# Substitutions in a minibinder for an E2 ubiquitin-conjugating enzyme

The target is an N-terminal E2 ubiquitin-conjugating enzyme from Actinopteri.

Target sequence: MESRLYKTGLFFDVIHRLQKELLALQNDPPPGMTLNEKSVQNTITQWIVDMEGASGTLYEGEKFQLLFKFSGRYPFDSPQVMFTGDNIPVHPHVYSNGHICLSILTEDWSPALSVQSVCLSIISMLSSCKEKVSVSRNNAVVSLICFDICFVT

Starting binder sequence: DDEEEEEKAKEFGQEIVQAILRMRLRGASKKALRPAVAKFIEEMKGFSPEFQRELKRFIPEILQ

In silico complex, binder last:
Amino acid sequence: MESRLYKTGLFFDVIHRLQKELLALQNDPPPGMTLNEKSVQNTITQWIVDMEGASGTLYEGEKFQLLFKFSGRYPFDSPQVMFTGDNIPVHPHVYSNGHICLSILTEDWSPALSVQSVCLSIISMLSSCKEKVSVSRNNAVVSLICFDICFVT
Amino acid sequence: DDEEEEEKAKEFGQEIVQAILRMRLRGASKKALRPAVAKFIEEMKGFSPEFQRELKRFIPEILQ
């Protein structure tokens, strides 16, 4: 009983936090980004955010979708974030299956960060790209290639 | 039994959040949310007193 009540309280805290962040994203969206409101009709722990490449970048006018998934330990666990849908950007830090190579999604994640922080980092990642290079190998090989590109370029 | 009620309580909490979120995304004021909140308060009475306590803490928080 006590353990189940505790787990229920933690779950309520997670979905309360996600509601607050979702409303904040709606009220002050990152540039070129829009919450797909239909995506949260089934569950609040999985979101779609639509985005458009910034003017003056290699991605100007291109439209992408980000899929966010949240664990029961969010915000202590990072959100799981990937590009999804029909148009996955060609980028040195983006795998062909949509997975994203960003340190704030893994070892540099902090509970003080937010979905908005992650969105701004992804915009910065795309906007700083100097050359579109596709990474389409399996995760082990792609991780090694992505790591080299991140630190060299 | 307790595991079954835990799952039902989590589902109910998510239902509340999604319903309130849909209303707020359509521009509903906090005052306009009051009838939906009253409905959820009545519905939570189907849970044990322990889960009702957690829901009574939770429901006001999602209105902020």
């Amino acid at each position: 009983m006590e353990s189940r009540l505790y787990k229920t309280g933690l779950f309520f805290d997670v979905i309360h936090r996600l509601q607050k962040e979702l409303l904040a994203l709606q009220n002050d969206p990152p540039p070129g980004m829009t919450l797909n409101e239909k995506s949260v009709q089934n569950t609040i722990t999985q979101w779609i955010v639509d985005m458009e490449g910034a003017s003056g970048t290699l991605y100007e006018g291109e439209k992408f979708q980000l899929l966010f998934k949240f664990s029961g330990r969010y915000p202590f666990d990072s959100p799981q974030v990937m590009f999804t849908g029909d148009n996955i950007p060609v980028h040195p830090h983006v795998y062909s299956n949509g997975h994203i190579c960003l340190s704030i999604l893994t070892e540099d994640w902090s509970p003080a960060l937010s979905v908005q922080s992650v969105c701004l980092s992804i915009i910065s990642m795309l906007s700083s790209c100097k050359e579109k290079v596709s990474v389409s190998r399996n995760n082990a090989v792609v991780s090694l290639i992505c790591f080299d590109i991140c630190f060299v370029t | 039994d307790d595991e079954e009620e835990e799952e039902k309580a989590k589902e109910f909490g998510q239902e509340i959040v999604q319903a309130i979120l849909r209303m707020r995304l359509r521009g509903a004021s906090k005052k306009a949310l009051r009838p939906a909140v009253a409905k959820f308060i009545e519905e939570m009475k189907g849970f044990s007193p322990e889960f009702q306590r957690e829901l009574k803490r939770f429901i006001p928080e999602i209105l902020q």

All structures and binding outcomes here are predicted by computation; none is measured.

## Step 1: Arg24 to Met

Binder Arg24, in helix 1, rests against target Leu23. With Met there, the modelled interaction gets weaker, and the starting design remains the current lead. Met still reaches Leu23, but contacts with target Leu5, Phe12 and Ile15 disappear elsewhere, which may explain the decline.

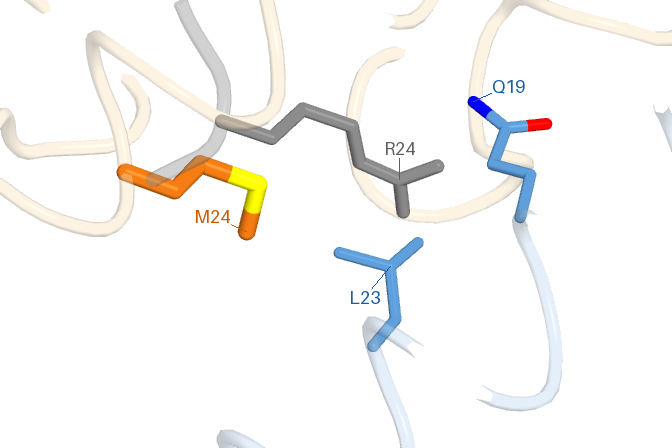
Arg24 to Met near target Gln19 and Leu23, with the old side chain gray, the new one orange and target residues blue. Only one of the repeated predictions is pictured each time, with dashes for its possible hydrogen bonds; a bond that most other predictions lack is treated as absent in the text.

## Step 2: Glu6 to Ile

Binder Glu6, in helix 1, lies against target Arg4 and forms a salt bridge with it. The Ile variant is about as likely to bind, by the model, and is not kept. Ile touches target Lys7 instead, while binder Glu5 takes over the bridge to Arg4, perhaps compensating for the missing acid.

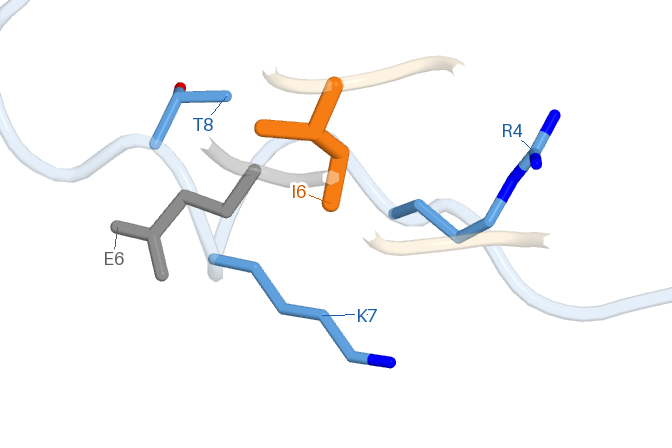
Glu6 to Ile, with target Arg4, Lys7 and Thr8.

## Step 3: Leu25 to Arg and Ile62 to Arg

Binder Leu25, in helix 1, touches target Leu22, Gln26 and Glu37. Binder Ile62, in helix 3, touches target His16, and its backbone hydrogen-bonds to target Gln19. The modelled interaction gets much weaker, and both substitutions are dropped. The binder can no longer be placed reliably. Charges may fit poorly where hydrophobic side chains sat, but this step cannot separate the two.

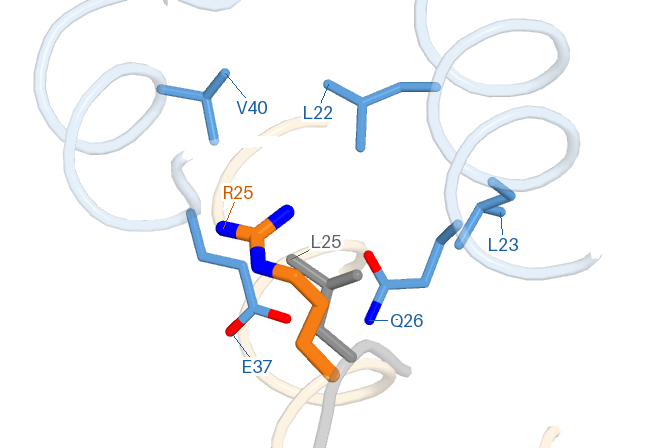
Leu25 to Arg, overlaid on the earlier pose, with target Leu22, Gln26 and Glu37.

## Step 4: Glu61 to Leu

Binder Glu61, in helix 3, contacts target His16 and sits near the like charge of target Asp13. With Leu, the design is less likely to bind, by the model, so Glu stays. Leu removes the apparent repulsion and preserves both the packing and a backbone hydrogen bond with His16, so the contacts do not explain the result.

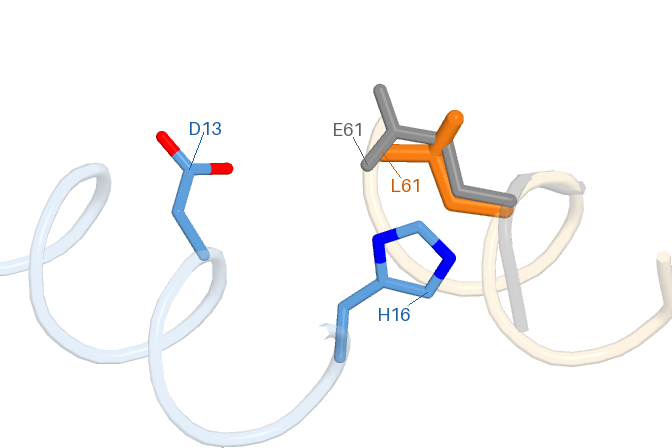
Glu61 to Leu, beside target Asp13 and His16.

## Step 5: Glu6 to Val

Val replaces binder Glu6, the salt-bridge partner of target Arg4. The modelled interaction gets much weaker, and the current lead stands. Val touches Arg4 but cannot pair with its charge. Binder Glu5 does not take over as it does in the Ile variant, which may be why such similar side chains fare differently.

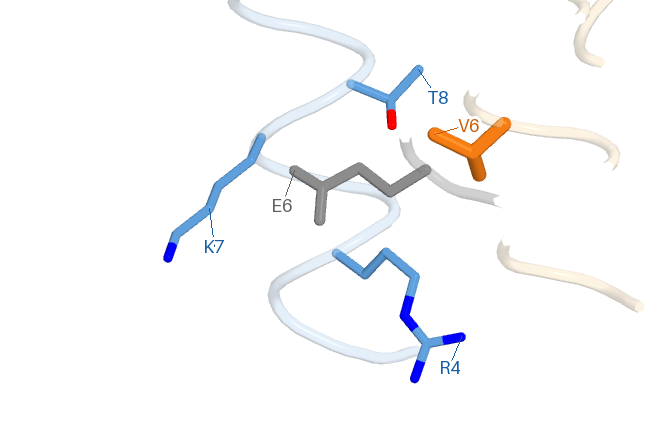
Glu6 to Val, with target Arg4, Lys7 and Thr8.

## Step 6: Gln18 to Leu and Leu25 to Met

Binder Gln18, in helix 1, hydrogen-bonds to the target backbone at Val40, Gln41 and Asn42 and touches Thr43. Binder Leu25 meets target Leu22, Gln26 and Glu37. The double variant is more likely to bind, by the model, and becomes the current lead.

The new Leu lies along target loop residues Asn42, Thr43 and Ile44, and binder Gln14 gains a hydrogen bond to the Ile44 backbone. Met retains the contacts with Gln26 and Glu37. Nonpolar packing on the loop may outweigh the lost hydrogen bonds, though neither substitution can be credited alone.

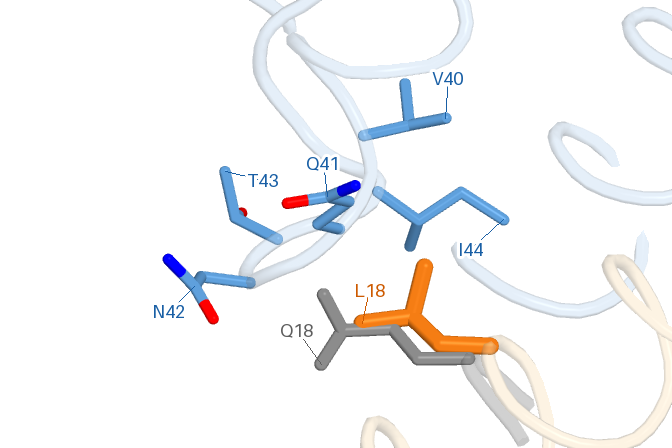
Gln18 to Leu, beside target Val40 through Ile44.

## Step 7: Leu18 to Ser and Phe58 to Tyr

Binder Leu18 covers the target loop, while binder Phe58, in helix 3, presses against target Phe12 and Ile15. This pair makes the design far less likely to bind, by the model, and is discarded. No dependable complex emerges. Ser offers little packing surface and Tyr brings a hydroxyl to a nonpolar patch; either could be responsible.

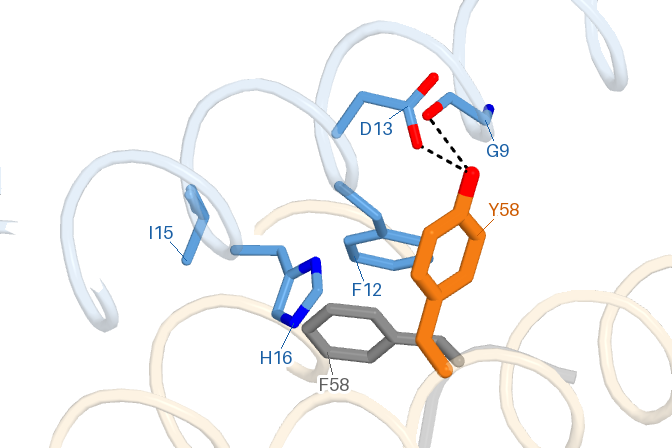
Phe58 to Tyr, with target Phe12, Ile15 and His16.

## Step 8: Glu6 to Gln and Glu50 to Asp

Binder Glu6 pairs with target Arg4, and binder Glu50, in helix 3, touches target Leu5. The modelled interaction gets weaker, so neither substitution is kept. Both new residues touch the same partners, but neutral Gln forms no salt bridge. That is a plausible cause, although the shorter Asp may contribute.

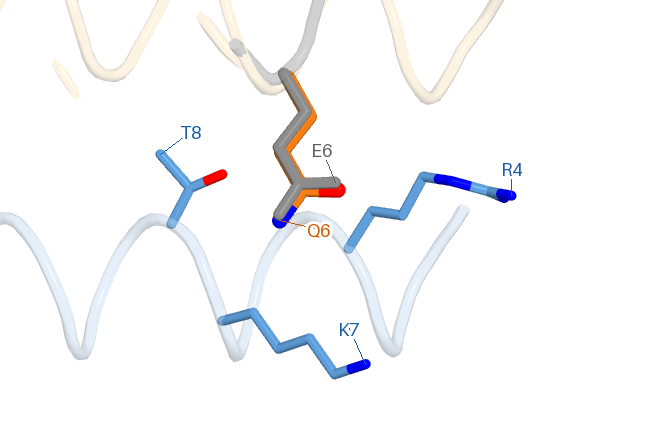
Glu6 to Gln, near target Arg4, Lys7 and Thr8.

## Step 9: Gly13 to Val

Binder Gly13, in helix 1, only grazes target Phe12 and Ile15. With Val, the modelled interaction gets much weaker, and Gly stays. Val contacts both residues, but binder Phe58 loses target Ile15 and binder Ile62 loses target His16. The branched side chain probably crowds a space that helix 3 needs.

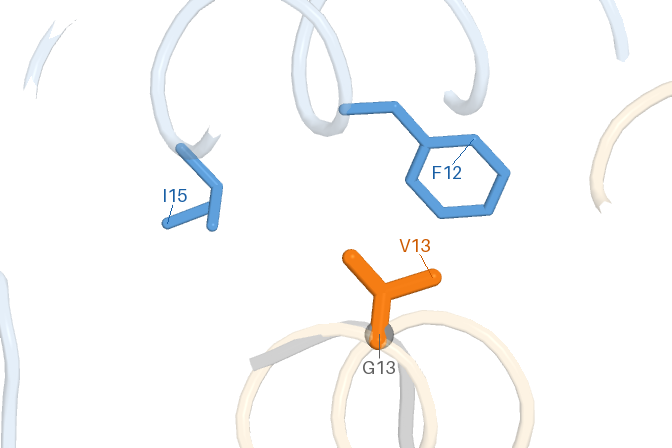
Gly13 to Val, facing target Phe12 and Ile15.

## Step 10: Phe58 to Trp

Binder Phe58 sits on target Phe12 and Ile15. The Trp variant is less likely to bind, by the model, and is set aside. Trp keeps both contacts and adds a hydrogen bond to the Phe12 backbone. These contacts leave the decline unexplained, though the larger ring may fit less comfortably.

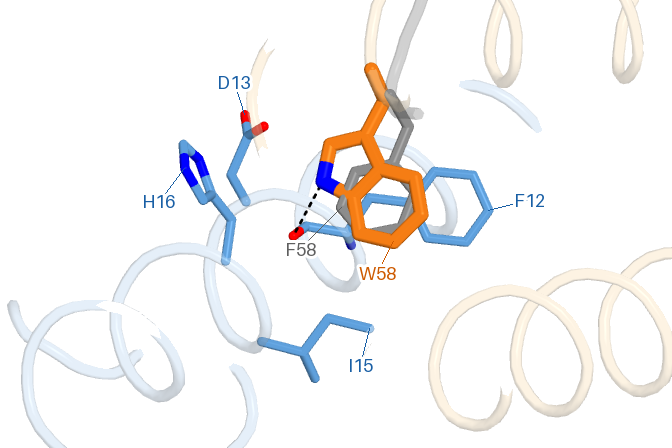
Phe58 to Trp, with target Phe12, Asp13, Ile15 and His16.

## Step 11: Gln14 to Tyr and Glu54 to Tyr

Binder Gln14, in helix 1, hydrogen-bonds to target Thr43 and the Ile44 backbone. Binder Glu54, in helix 3, touches target Leu5. The modelled interaction gets weaker, leaving the current lead unchanged. Binder Tyr14 reaches target Phe11, Ile15 and Ile44, and binder Tyr54 reaches target Gly9 and Phe12. The aromatic packing may not repay the lost hydrogen bonds, but the two effects are entangled.

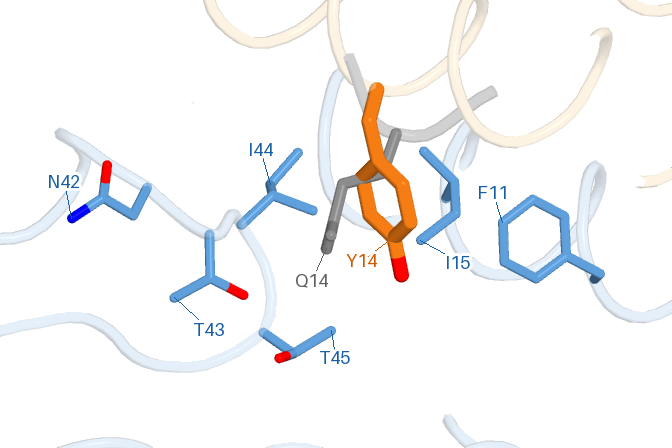
Gln14 to Tyr, among target Phe11, Ile15, Thr43 and Ile44.

## Step 12: Met25 to Arg

Binder Met25 lies against target Gln26 and Glu37. With Arg, the design is far less likely to bind, by the model, so Met is retained. Although Glu37 offers an opposite charge, no trustworthy placement is found. As step 3 also suggests, this site seems to prefer an uncharged, hydrophobic side chain.

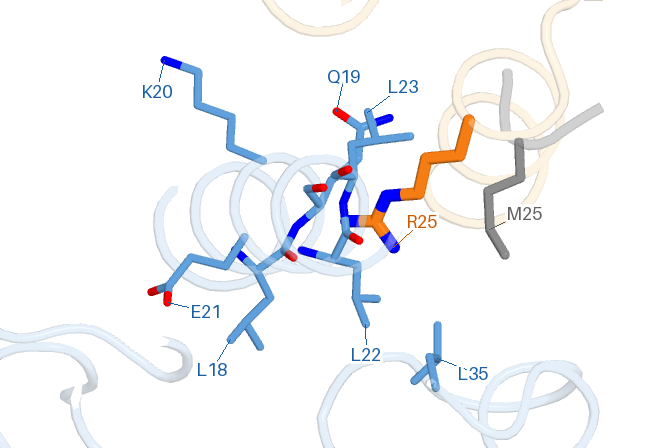
Met25 to Arg, overlaid on the earlier pose, with target Gln19, Leu22, Leu23 and Leu35.

## Step 13: Lys10 to Glu and Val17 to Leu

In helix 1, binder Lys10 touches target Thr8 and Phe11, and binder Val17 touches target Ile15 and Gln19. The modelled interaction gets much weaker, and the pair is dropped. The binder's position is too uncertain to assign contacts. The charge reversal, the extra bulk of Leu, or both could be the cause.

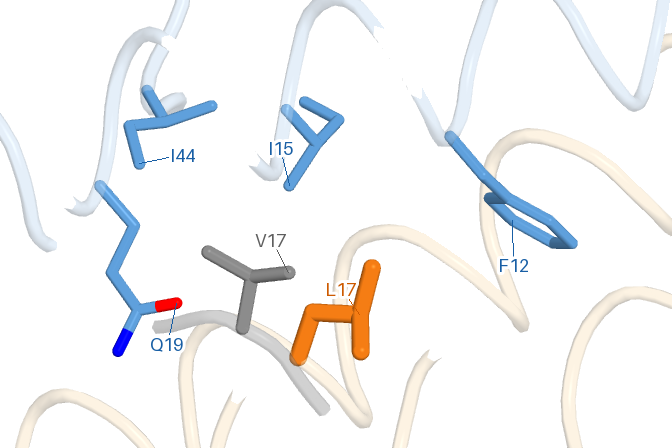
Val17 to Leu, with target Phe12, Ile15, Gln19 and Ile44.

## Step 14: Glu54 to Gln

Binder Glu54 rests on target Leu5, and Gln is a neutral replacement of similar size. The modelled interaction gets stronger, making this variant the current lead.

Gln hydrogen-bonds to target Thr8 and the Leu5 backbone and touches target Phe12. Its amide can donate a hydrogen bond to a backbone carbonyl, which a carboxylate cannot, and this likely explains the gain. Binder Glu6 loses its salt bridge to target Arg4, but binder Asp2 has one in this design.

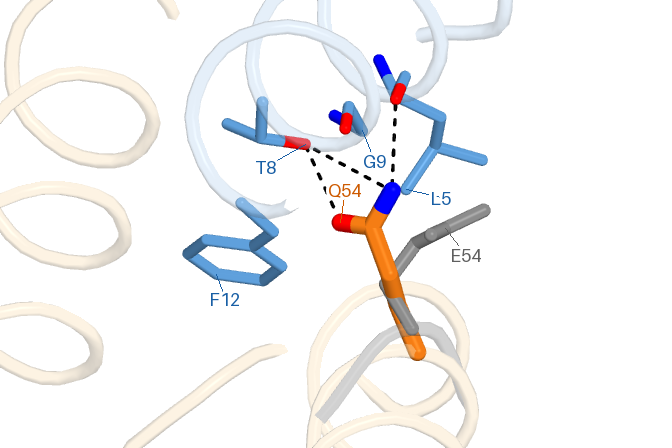
Glu54 to Gln, with target Leu5, Thr8, Gly9 and Phe12.

## Step 15: Lys10 to Glu

Binder Lys10, lying across target Thr8 and Phe11, now changes alone. By the model, the variant is far less likely to bind, and Lys stays. Again the complex has no reliable arrangement, so this substitution could account for step 13 without Leu. Glu may lack the hydrocarbon reach of Lys or add unfavorable charge to an already acidic helix.

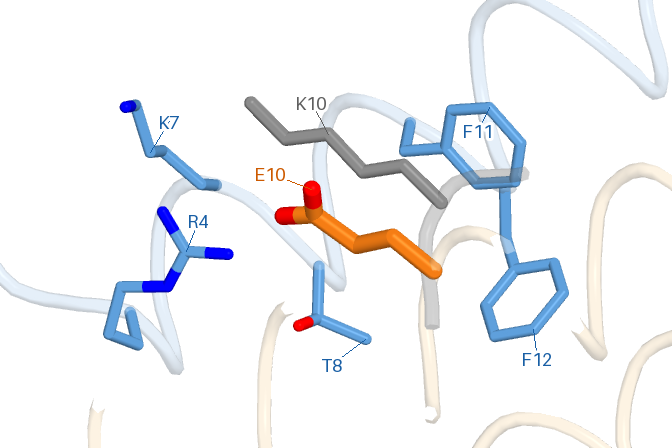
Lys10 to Glu, near target Lys7, Thr8 and Phe11.

## Step 16: Glu6 to Gln

In the current lead, binder Glu6 touches target Arg4 and Lys7 without a salt bridge. With Gln, the modelled interaction gets weaker, and the substitution is not kept. Gln shifts to hydrogen-bond with target Thr8, binder Lys10 loses its contact there, and binder Asp2 loses its bridge to Arg4. The cost may come from these disturbed neighbors.

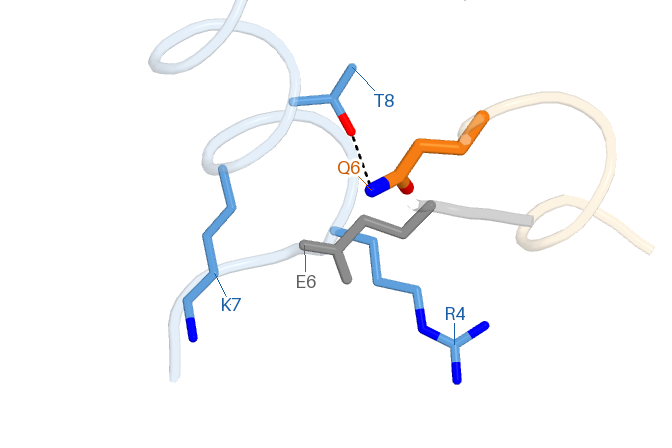
Glu6 to Gln, with target Arg4, Lys7 and Thr8.

## Step 17: Ala9 to Val

Binder Ala9, in helix 1, makes only marginal contact with target Thr8 and Phe12. The Val variant is less likely to bind, by the model, so Ala remains. Val adds no real packing of its own. Elsewhere, the binder gains contacts with target Val40 and Ile44 and loses some with Lys7, Phe11 and Glu37, suggesting an unhelpful shift of helix 1.

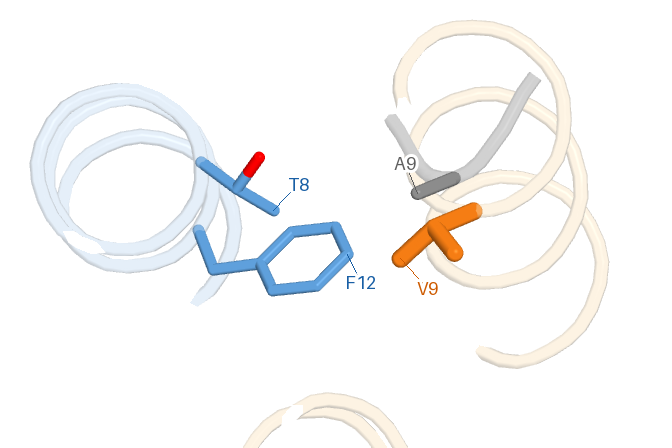
Ala9 to Val, near target Thr8 and Phe12.

## The resulting design: Gln18 to Leu, Leu25 to Met and Glu54 to Gln

The best design comes from step 14. By the model, it is far more likely to bind than the starting binder, and its interface is predicted with confidence.

Final binder sequence: DDEEEEEKAKEFGQEIVLAILRMRMRGASKKALRPAVAKFIEEMKGFSPEFQRQLKRFIPEILQ

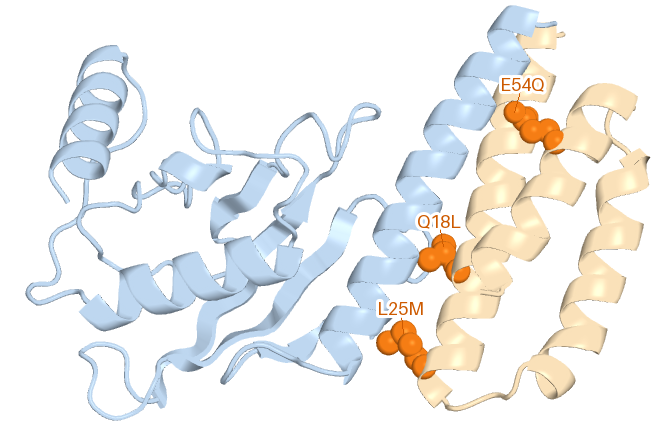
The whole final complex, with the target pale blue, the binder pale orange and the substituted side chains as orange spheres.

## What the predictions favor against this target

The predictions favor a largely hydrophobic face built from binder helices 1 and 3. Binder Phe51, Leu55, Phe58, Val17 and Leu21 cover the target helix from Leu5 to Leu23, with Phe preferred over Trp at position 58. Binder Leu18 and Met25, favored as a pair, extend that face to the target loop around Thr43 and to target Gln26 and Glu37.

Polar groups appear useful where they have specific partners: binder Gln54 with target Thr8 and the Leu5 backbone, binder Gln14 with the target loop, and a binder acid with target Arg4. The predictions also favor keeping binder Lys10, Arg24 and Glu61, and no replacement tried improves on binder Glu6.

The clearest things to avoid in the binder are Arg at position 25, Glu at 10, and Val at 6 or 13. Positions 9 and 13 seem best left small, and an added contact or hydrogen bond does not by itself make the modelled interaction stronger.